# Fitting a two-helix minibinder to an NTF2 family protein

The surface this binder covers is a stretch of beta sheet, rich in hydrophobic side chains and bordered by loops carrying prolines and charged residues. It belongs to a nuclear transport factor 2 (NTF2) family protein from Actinomadura.

Target sequence, possibly one domain of the protein: MTTANKNLVQQALGELIGTGDVDAFGAFLRDDFVHHRPDATTSTKEEWLANVRAALVPLAGMQVEIEHVLADGDHVVMYSRRRLPDGGPEVAIVDILRVDGGLIAEAWEIIEPVARATANLSWWEPGEN

Starting binder, 80 residues: SNEEERRMILEIIRNLLRASQEAYEEIERIYDSFMDRVASPEGGDISEEEIEAFEARMEAELEFLYAQIQFIERLLEELQ

In silico complex, binder last:
Amino acid sequence: MTTANKNLVQQALGELIGTGDVDAFGAFLRDDFVHHRPDATTSTKEEWLANVRAALVPLAGMQVEIEHVLADGDHVVMYSRRRLPDGGPEVAIVDILRVDGGLIAEAWEIIEPVARATANLSWWEPGEN
Amino acid sequence: SNEEERRMILEIIRNLLRASQEAYEEIERIYDSFMDRVASPEGGDISEEEIEAFEARMEAELEFLYAQIQFIERLLEELQ
Repeated sequence: MTTANKNLVQQALGELIGTGDVDAFGAFLRDDFVHHRPDATTSTKEEWLANVRAALVPLAGMQVEIEHVLADGDHVVMYSRRRLPDGGPEVAIVDILRVDGGLIAEAWEIIEPVARATANLSWWEPGEN
Repeated sequence: SNEEERRMILEIIRNLLRASQEAYEEIERIYDSFMDRVASPEGGDISEEEIEAFEARMEAELEFLYAQIQFIERLLEELQ
């Protein structure tokens, strides 16, 4: 069960990370899939896939290093480090994914604040991103 | 093993909690430093629009970290 769940998650992410094929990635999600952001907001499957598709443009060339793929019961936990092209701080992200019926049913995202708690956060650039 | 992986999951999540708490405190220090500058003689070149944008950004960062801290604490309670 846990080995199959890890394989499912790795296959799904392989489609997205390796090819950028959002439709292929979406086939691994249940129709009633829900994504939870760290600010407690949620997205339906359609909303989440639209967000993923939109994010591929500004994140073009992002490097992803998967540090851990772990499982406990129906949940898979993936810890990855992500780097944007041309600089900026490395971002660590933990994704928790619940598998049900051989598909990903629910996901939670936690963003390690290394990138958000930068000592270089420029207060002299208010209103900037 | 399941038990080893469970222990690793808990450690990762606890480290994220600690990092989020530390980041919250760091943002508070950055906010305080900016407001000290606004109050200083050199702060006269910082416009009201810049001050408002900085405050909005800092408040958004603190709100995000606070929400994530609560989110992680709930996850840890459920995982033991």

Every structure and binding outcome here comes from a prediction model, and none was measured.

In the starting design, the binder's first helix lays Met8, Ile9, Ile12 and Leu16 across the sheet, while its second contributes Gln68, Phe71, Ile72 and Leu75 around target Ile110. At each step, a script makes replacements in the best design so far, the incumbent, and the variant is compared with it. Replacements made together share one outcome, so explanations are inferences.

## Step 1: Ala23 and Gln68

With valine in place of Ala23 and phenylalanine in place of Gln68, the binder scores far below the incumbent. Ala23 rested against target Pro113, while Gln68 touched target Pro38 and Ile110 and hydrogen-bonded to the Ile111 backbone. Phenylalanine cannot make that bond, which may matter, but the model cannot place the variant reliably.

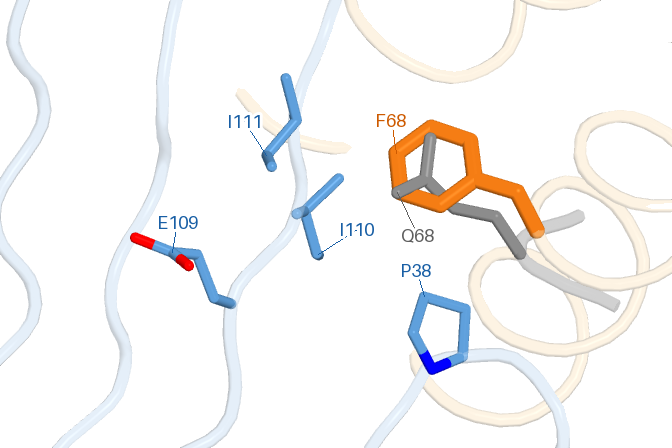
Binder Gln68 (gray) and its phenylalanine replacement (orange), with target Pro38, Ile110 and Ile111 (blue). In every panel, a dashed line is a polar contact in that particular model; the text follows the consensus of the predictions, so the two can differ.

## Step 2: Glu61 and Phe64

Methionine in place of Glu61 and tyrosine in place of Phe64 have a negative predicted effect. Glu61's salt bridge to target Arg116 gives way to a faint contact with target Ala117. Tyrosine keeps phenylalanine's contact with target Pro38 but also loses Arg116. Contacts with target Pro113 and Trp123 drop away elsewhere, suggesting a broader loosening.

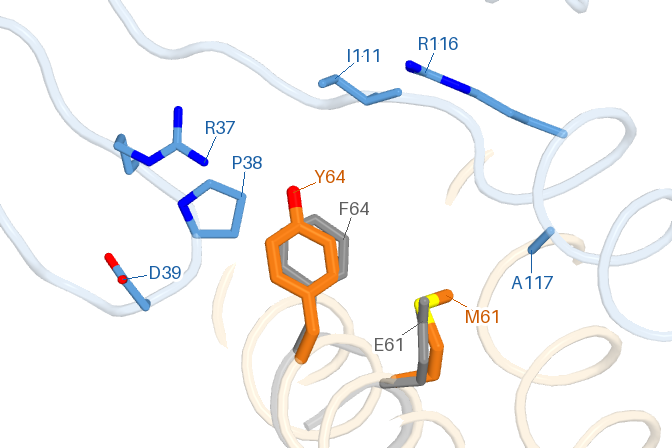
Tyrosine and methionine in place of binder Phe64 and Glu61, with target Pro38, Arg116 and Ala117.

## Step 3: Met8 and Leu16

Glutamine in place of Met8 and phenylalanine in place of Leu16 leave the prediction essentially unchanged. Glutamine still lies against target Leu70. The ring keeps leucine's target partners, Val94, Ile110 and Glu112, and adds Tyr79, Ala92 and Ile111. There seems to be room for it, but the incumbent stays.

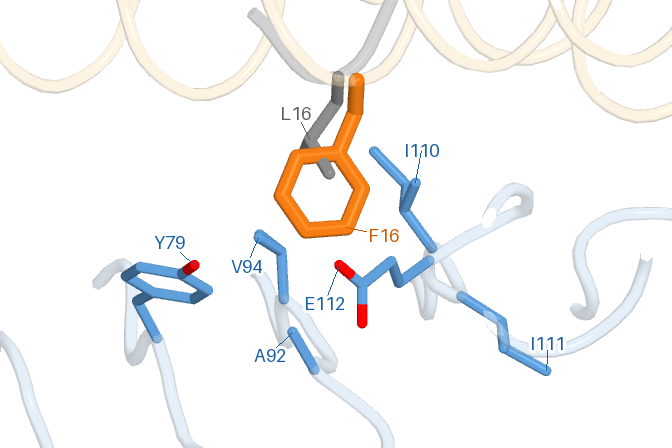
Phenylalanine in place of binder Leu16, with target Tyr79, Val94 and Ile110.

## Step 4: Ile9 and Glu26

Given methionine in place of Ile9 and serine in place of Glu26, the design is far less likely to bind, by the model. Ile9 nestled against target Leu70, Ala71 and Val77, whereas Glu26 only grazed target Thr118. No dependable arrangement emerges for the variant. The hydrophobic patch may prefer a compact, branched side chain to a long, flexible one.

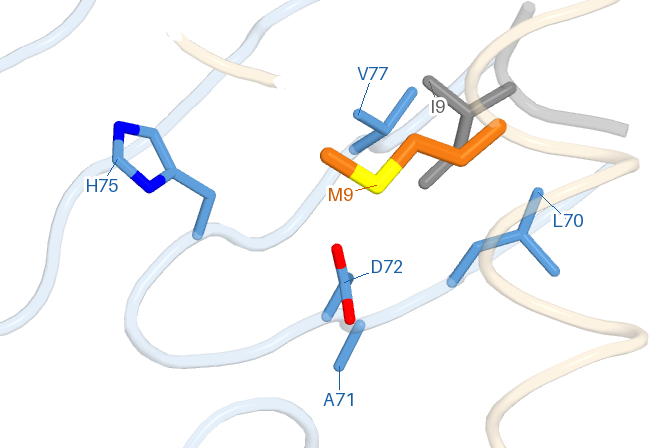
Methionine in place of binder Ile9, with target Leu70, Ala71 and Val77.

## Step 5: Glu5 and Phe54

For glycine in place of Glu5 and leucine in place of Phe54, the predicted effect is negative. Glycine gives up a salt bridge to target Lys6 and contact with target Leu70, and it generally destabilizes helices. Leucine keeps target Trp123 and adds Trp124, so the glycine looks the likelier cause.

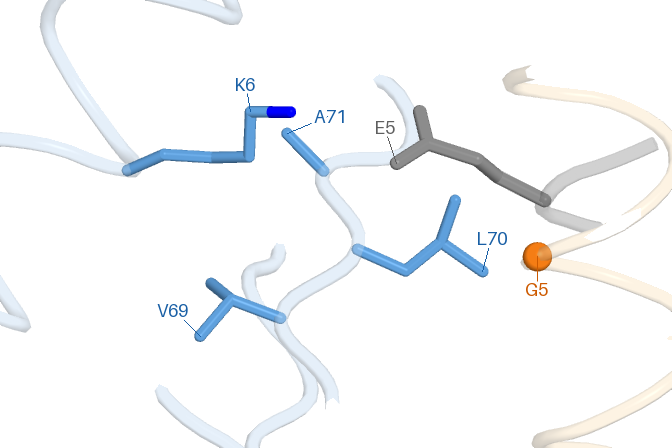
Glycine in place of binder Glu5, with target Lys6 and Leu70.

## Step 6: Ile9, Glu50, Arg57 and Leu65

This variant has phenylalanine in place of Ile9, tyrosine in place of Glu50, histidine in place of Arg57 and tryptophan in place of Leu65. It scores far below the incumbent. Phe9 spreads beyond isoleucine's patch to target Asp72, His75 and Val76. His57 newly reaches target Trp123 and Trp124, Trp65 presses against target Pro113 and Arg116, and position 50 remains unengaged. These added contacts do not explain the fall, though Ile9 has again been replaced.

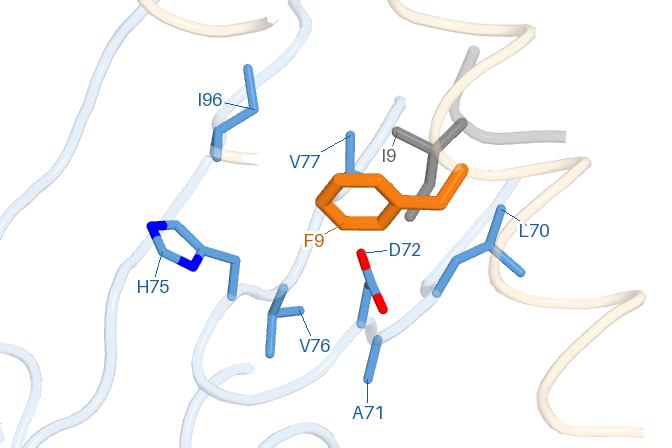
Phenylalanine in place of binder Ile9, with target Leu70, His75 and Val77.

## Step 7: Asn2, Glu5, Ile12 and Glu26

Methionine in place of Asn2, valine in place of Glu5, histidine in place of Ile12 and tryptophan in place of Glu26 have a strongly negative predicted effect. The variant's position is too uncertain to read. Asn2 and Glu26 were peripheral, so likelier causes are losing the charge opposite target Lys6, or putting a polar ring where Ile12 met target His68.

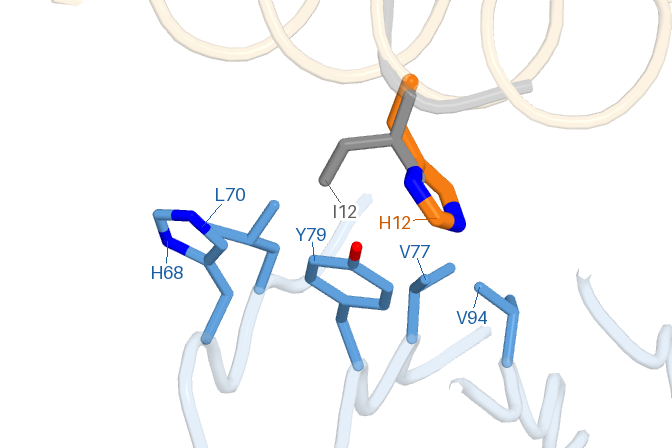
Histidine in place of binder Ile12, overlaid on the incumbent's pose, with target His68, Leu70 and Tyr79.

## Step 8: Arg6 and Glu50

With lysine in place of Arg6 and glutamine in place of Glu50, the design scores about level with the incumbent, which stays. Lysine touches target Asp72 without arginine's salt bridge, and the previously unengaged position 50 just brushes target Trp123. A nearby positive charge may be enough for that aspartate.

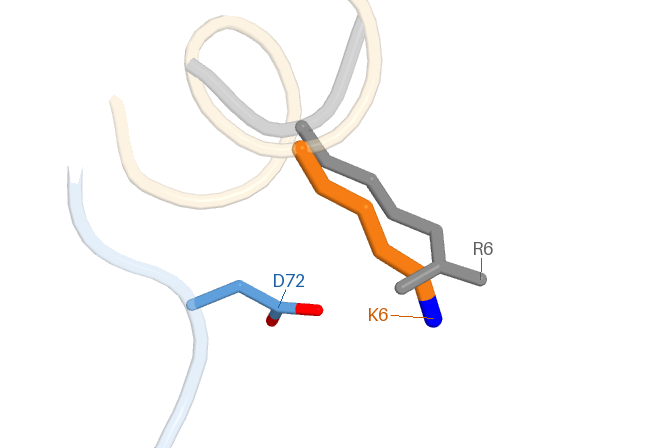
Lysine in place of binder Arg6, with target Asp72.

## Step 9: Ala19 and Glu50

Leucine in place of Ala19 and tyrosine in place of Glu50 have a neutral predicted effect. Leucine extends alanine's contact with target Pro113 to Glu112 and Val114, and tyrosine gains a hydrogen bond to the backbone of target Trp123. These additions at the rim apparently count for little, and neither is kept.

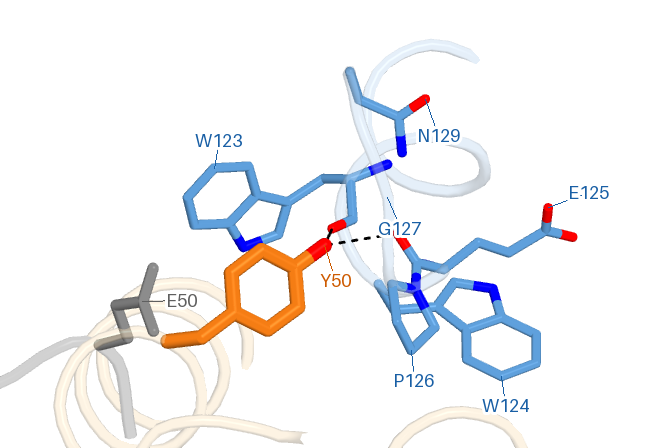
Tyrosine in place of binder Glu50, with target Trp123 and Trp124.

## Step 10: Arg6 and Ala53

Phenylalanine in place of Arg6 and asparagine in place of Ala53 make binding less likely, by the model. The salt bridge to target Asp72 dwindles to a glancing touch and the binder shifts, while position 53 has no lasting contact either way. An uncharged ring is plausibly a poor partner for aspartate.

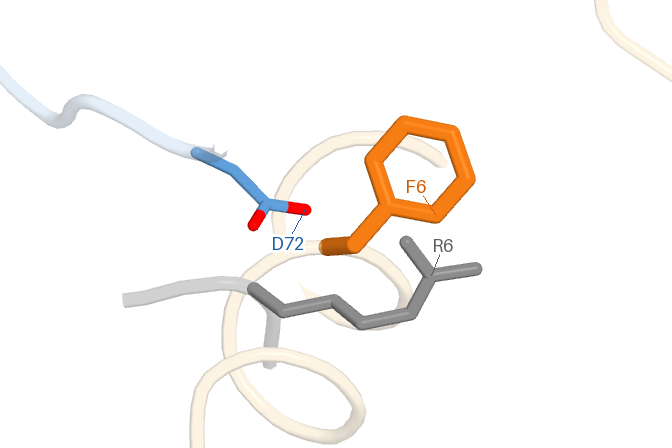
Phenylalanine in place of binder Arg6, with target Asp72.

## Step 11: Glu61 and Leu79

With aspartate in place of Glu61 and phenylalanine in place of Leu79, the design scores above the incumbent and succeeds it. Leu79 had no stable partner, but the ring reaches target His75 and Ile96. Binder Glu5 also gains a hydrogen bond to the backbone of target Ala71. The shorter Asp61 loses the bridge to target Arg116 and only skims Leu121, so the ring's wider coverage of the sheet seems the likelier benefit.

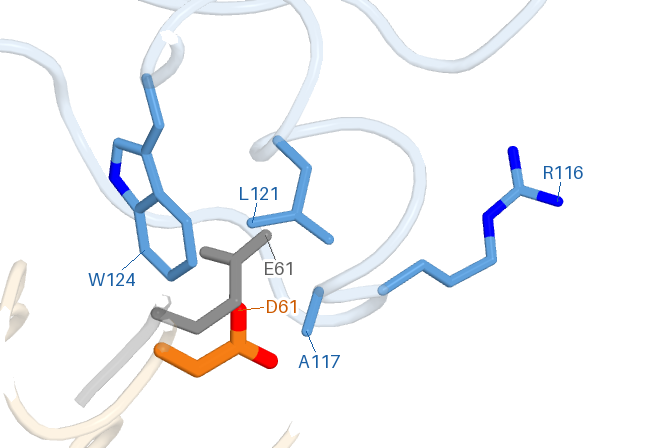
Aspartate in place of binder Glu61, with target Arg116 and Leu121.

## Step 12: Ser20 and Arg57

Threonine in place of Ser20 and aspartate in place of Arg57 have a positive predicted effect, and both carry forward. Position 20 still only grazes target Pro113. Position 57 now just reaches target Arg116, where reversing the charge may ease repulsion. Farther off, binder Met8 gains target His68 and binder Phe79 gains target Asp72 and Val77, although some contact with target Asp39 and Ile110 is lost.

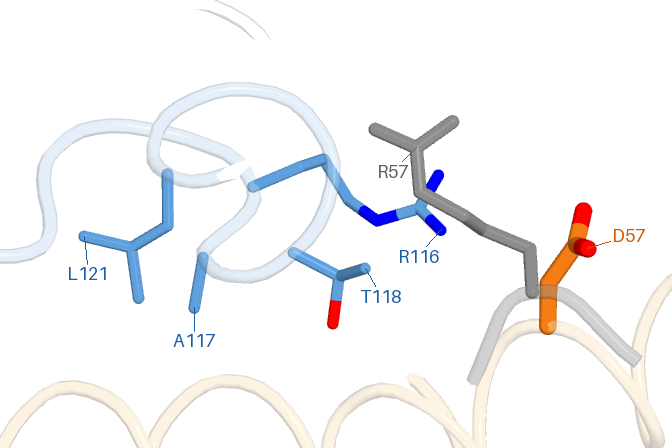
Aspartate in place of binder Arg57, with target Arg116 and Leu121.

## Step 13: Leu16, Met58, Phe64 and Phe71

Here the binder takes tyrosine in place of Leu16, glutamine in place of Met58, isoleucine in place of Phe64 and leucine in place of Phe71. It scores below the incumbent. Tyr16 covers more sheet and hydrogen-bonds to the backbone of target Ala92, and Ile64 adds target Ala117 and Thr118. However, Gln58 lets go of target Arg116, and Leu71 keeps target His36 and Trp108 but loses Arg37 and Pro38. Those losses may outweigh the gains.

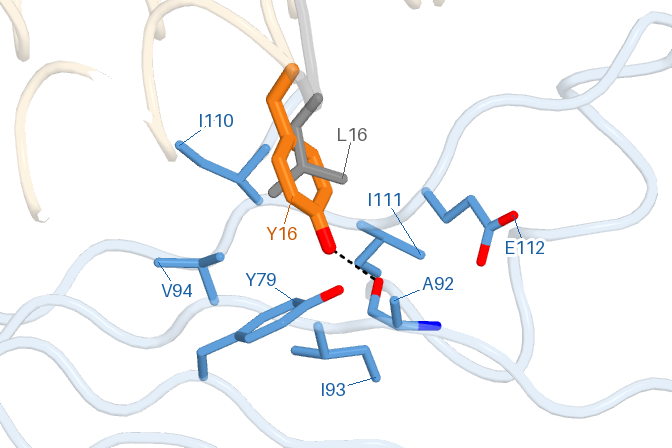
Tyrosine in place of binder Leu16, with target Tyr79, Ala92 and Val94.

## Step 14: Glu5 and Thr20

Aspartate in place of Glu5 and serine in place of Thr20 leave the design less likely to bind, by the model. Aspartate preserves the interactions with target Lys6, Leu70 and Ala71, and serine brushes target Pro113 as threonine did. The local contacts offer no explanation, though others rearrange, with binder Phe79 losing target Val77.

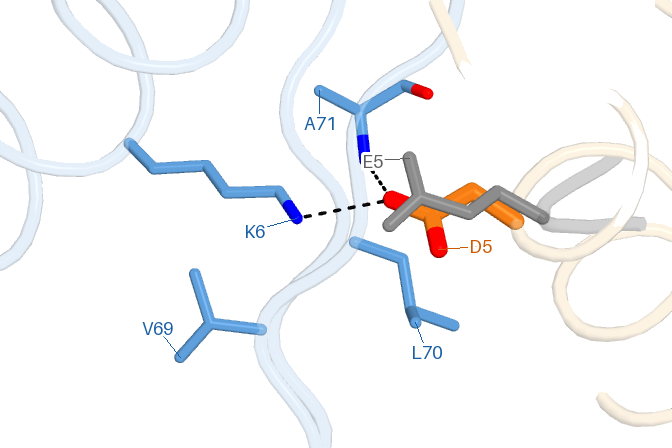
Aspartate in place of binder Glu5, with target Lys6, Leu70 and Ala71.

## Step 15: Met8, Ile13, Leu16 and Gln68

For tyrosine in place of Met8, alanine in place of Ile13, phenylalanine in place of Leu16 and methionine in place of Gln68, the predicted effect is strongly negative. The model finds no trustworthy fit. Phe16 was tolerated earlier, so suspicion falls on extra bulk by target His68 and Leu70, a smaller side chain near target Ile96, or removal of the amide that bonded to target Ile111.

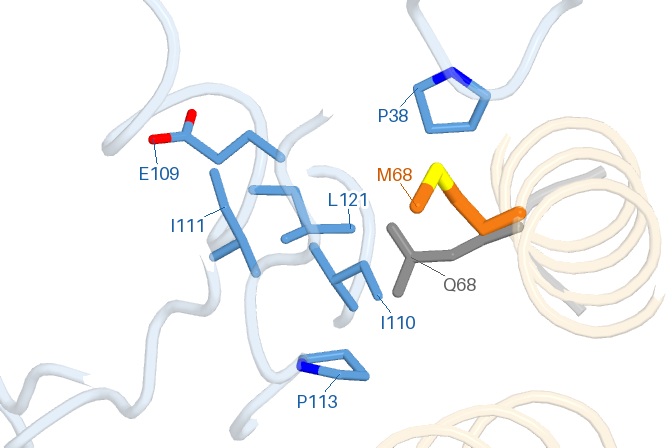
Methionine in place of binder Gln68, overlaid on the incumbent's pose, with target Pro38 and Ile111.

## Step 16: Glu5, Ile12, Ile13 and Phe64

Methionine in place of Glu5, leucine in place of Ile12, threonine in place of Ile13 and leucine in place of Phe64 make binding far less likely, by the model. The new contacts cannot be established. Methionine cannot form a salt bridge with target Lys6, and reshaping Ile12 may disturb its fit against target His68 and Tyr79. Ile13 lay near target Ile110 and Phe64 against target Leu121, so either could also contribute.

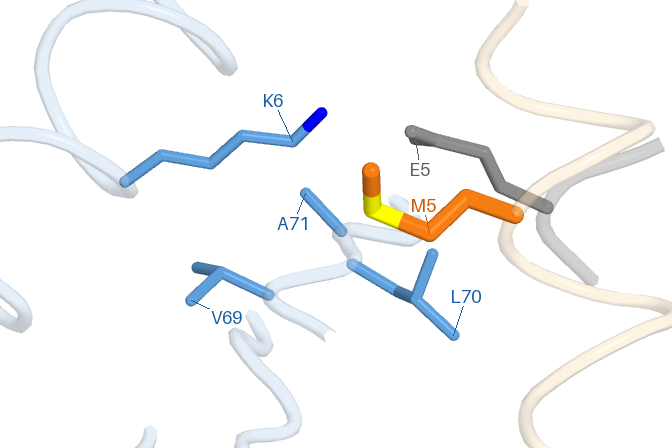
Methionine in place of binder Glu5, overlaid on the incumbent's pose, with target Lys6 and Leu70.

## Step 17: Ala19, Ala53, Phe64 and Glu78

This variant has lysine in place of Ala19, aspartate in place of Ala53, histidine in place of Phe64 and lysine in place of Glu78. It scores above the incumbent and is kept. Where alanine skimmed target Pro113, Lys19 forms a salt bridge with target Glu112. Lys78 retains a hydrogen bond to target His75 and lays its long chain against that residue and target Trp108. His64 trades target Leu121 for Ala117, and position 53 stays unengaged. The lysines are plausible contributors, though neither is tested alone.

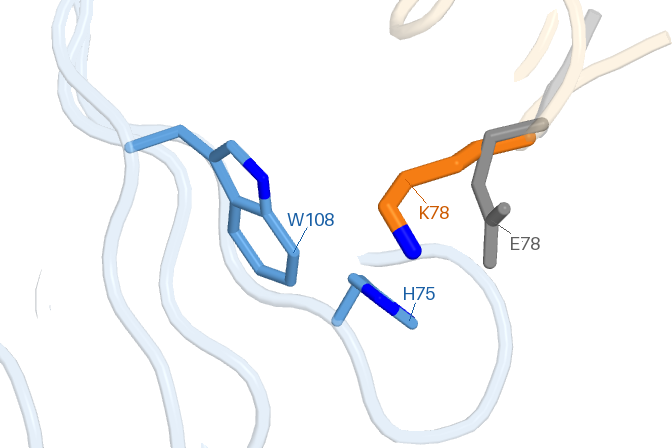
Lysine in place of binder Glu78, with target His75 and Trp108.

## The resulting design

The best design comes from step 17 and scores far above the start. It carries Lys19, Thr20, Asp53, Asp57, Asp61, His64, Lys78 and Phe79.

Final sequence: SNEEERRMILEIIRNLLRKTQEAYEEIERIYDSFMDRVASPEGGDISEEEIEDFEADMEADLEHLYAQIQFIERLLEKFQ

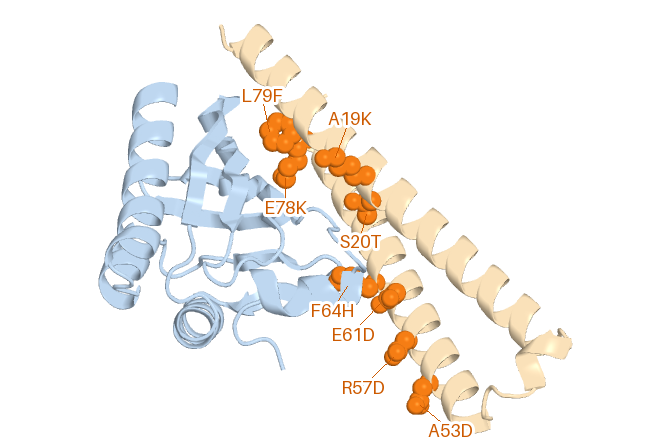
The final complex, with the target pale blue, the binder pale orange and side chains that differ from the start as orange spheres.

## What this target wants

The predictions favor a hydrophobic center over the sheet. Binder Ile9 and Ile12 supply branched side chains around target Leu70, Val77 and Tyr79, while binder Leu16, Ile72 and Leu75 cover target Ile110. Aromatic rings extend this center, with binder Phe71 by target Pro38 and Trp108, and binder Phe79 by target His75 and Ile96.

At the rim, they favor complementary charges: binder Glu5 opposite target Lys6, a positive residue at binder position 6 opposite target Asp72, and binder Lys19 opposite target Glu112. Acidic side chains appear to suit target Arg116, which forms a salt bridge with binder Asp61 in the final model.

They disfavor variants that replace binder Ile9, Ile12 or Gln68, shorten or neutralize Glu5, or remove the charge at position 6, although each of these changes came with others. Bulk alone is no guide, since larger side chains often touch more of this target without improving predicted binding.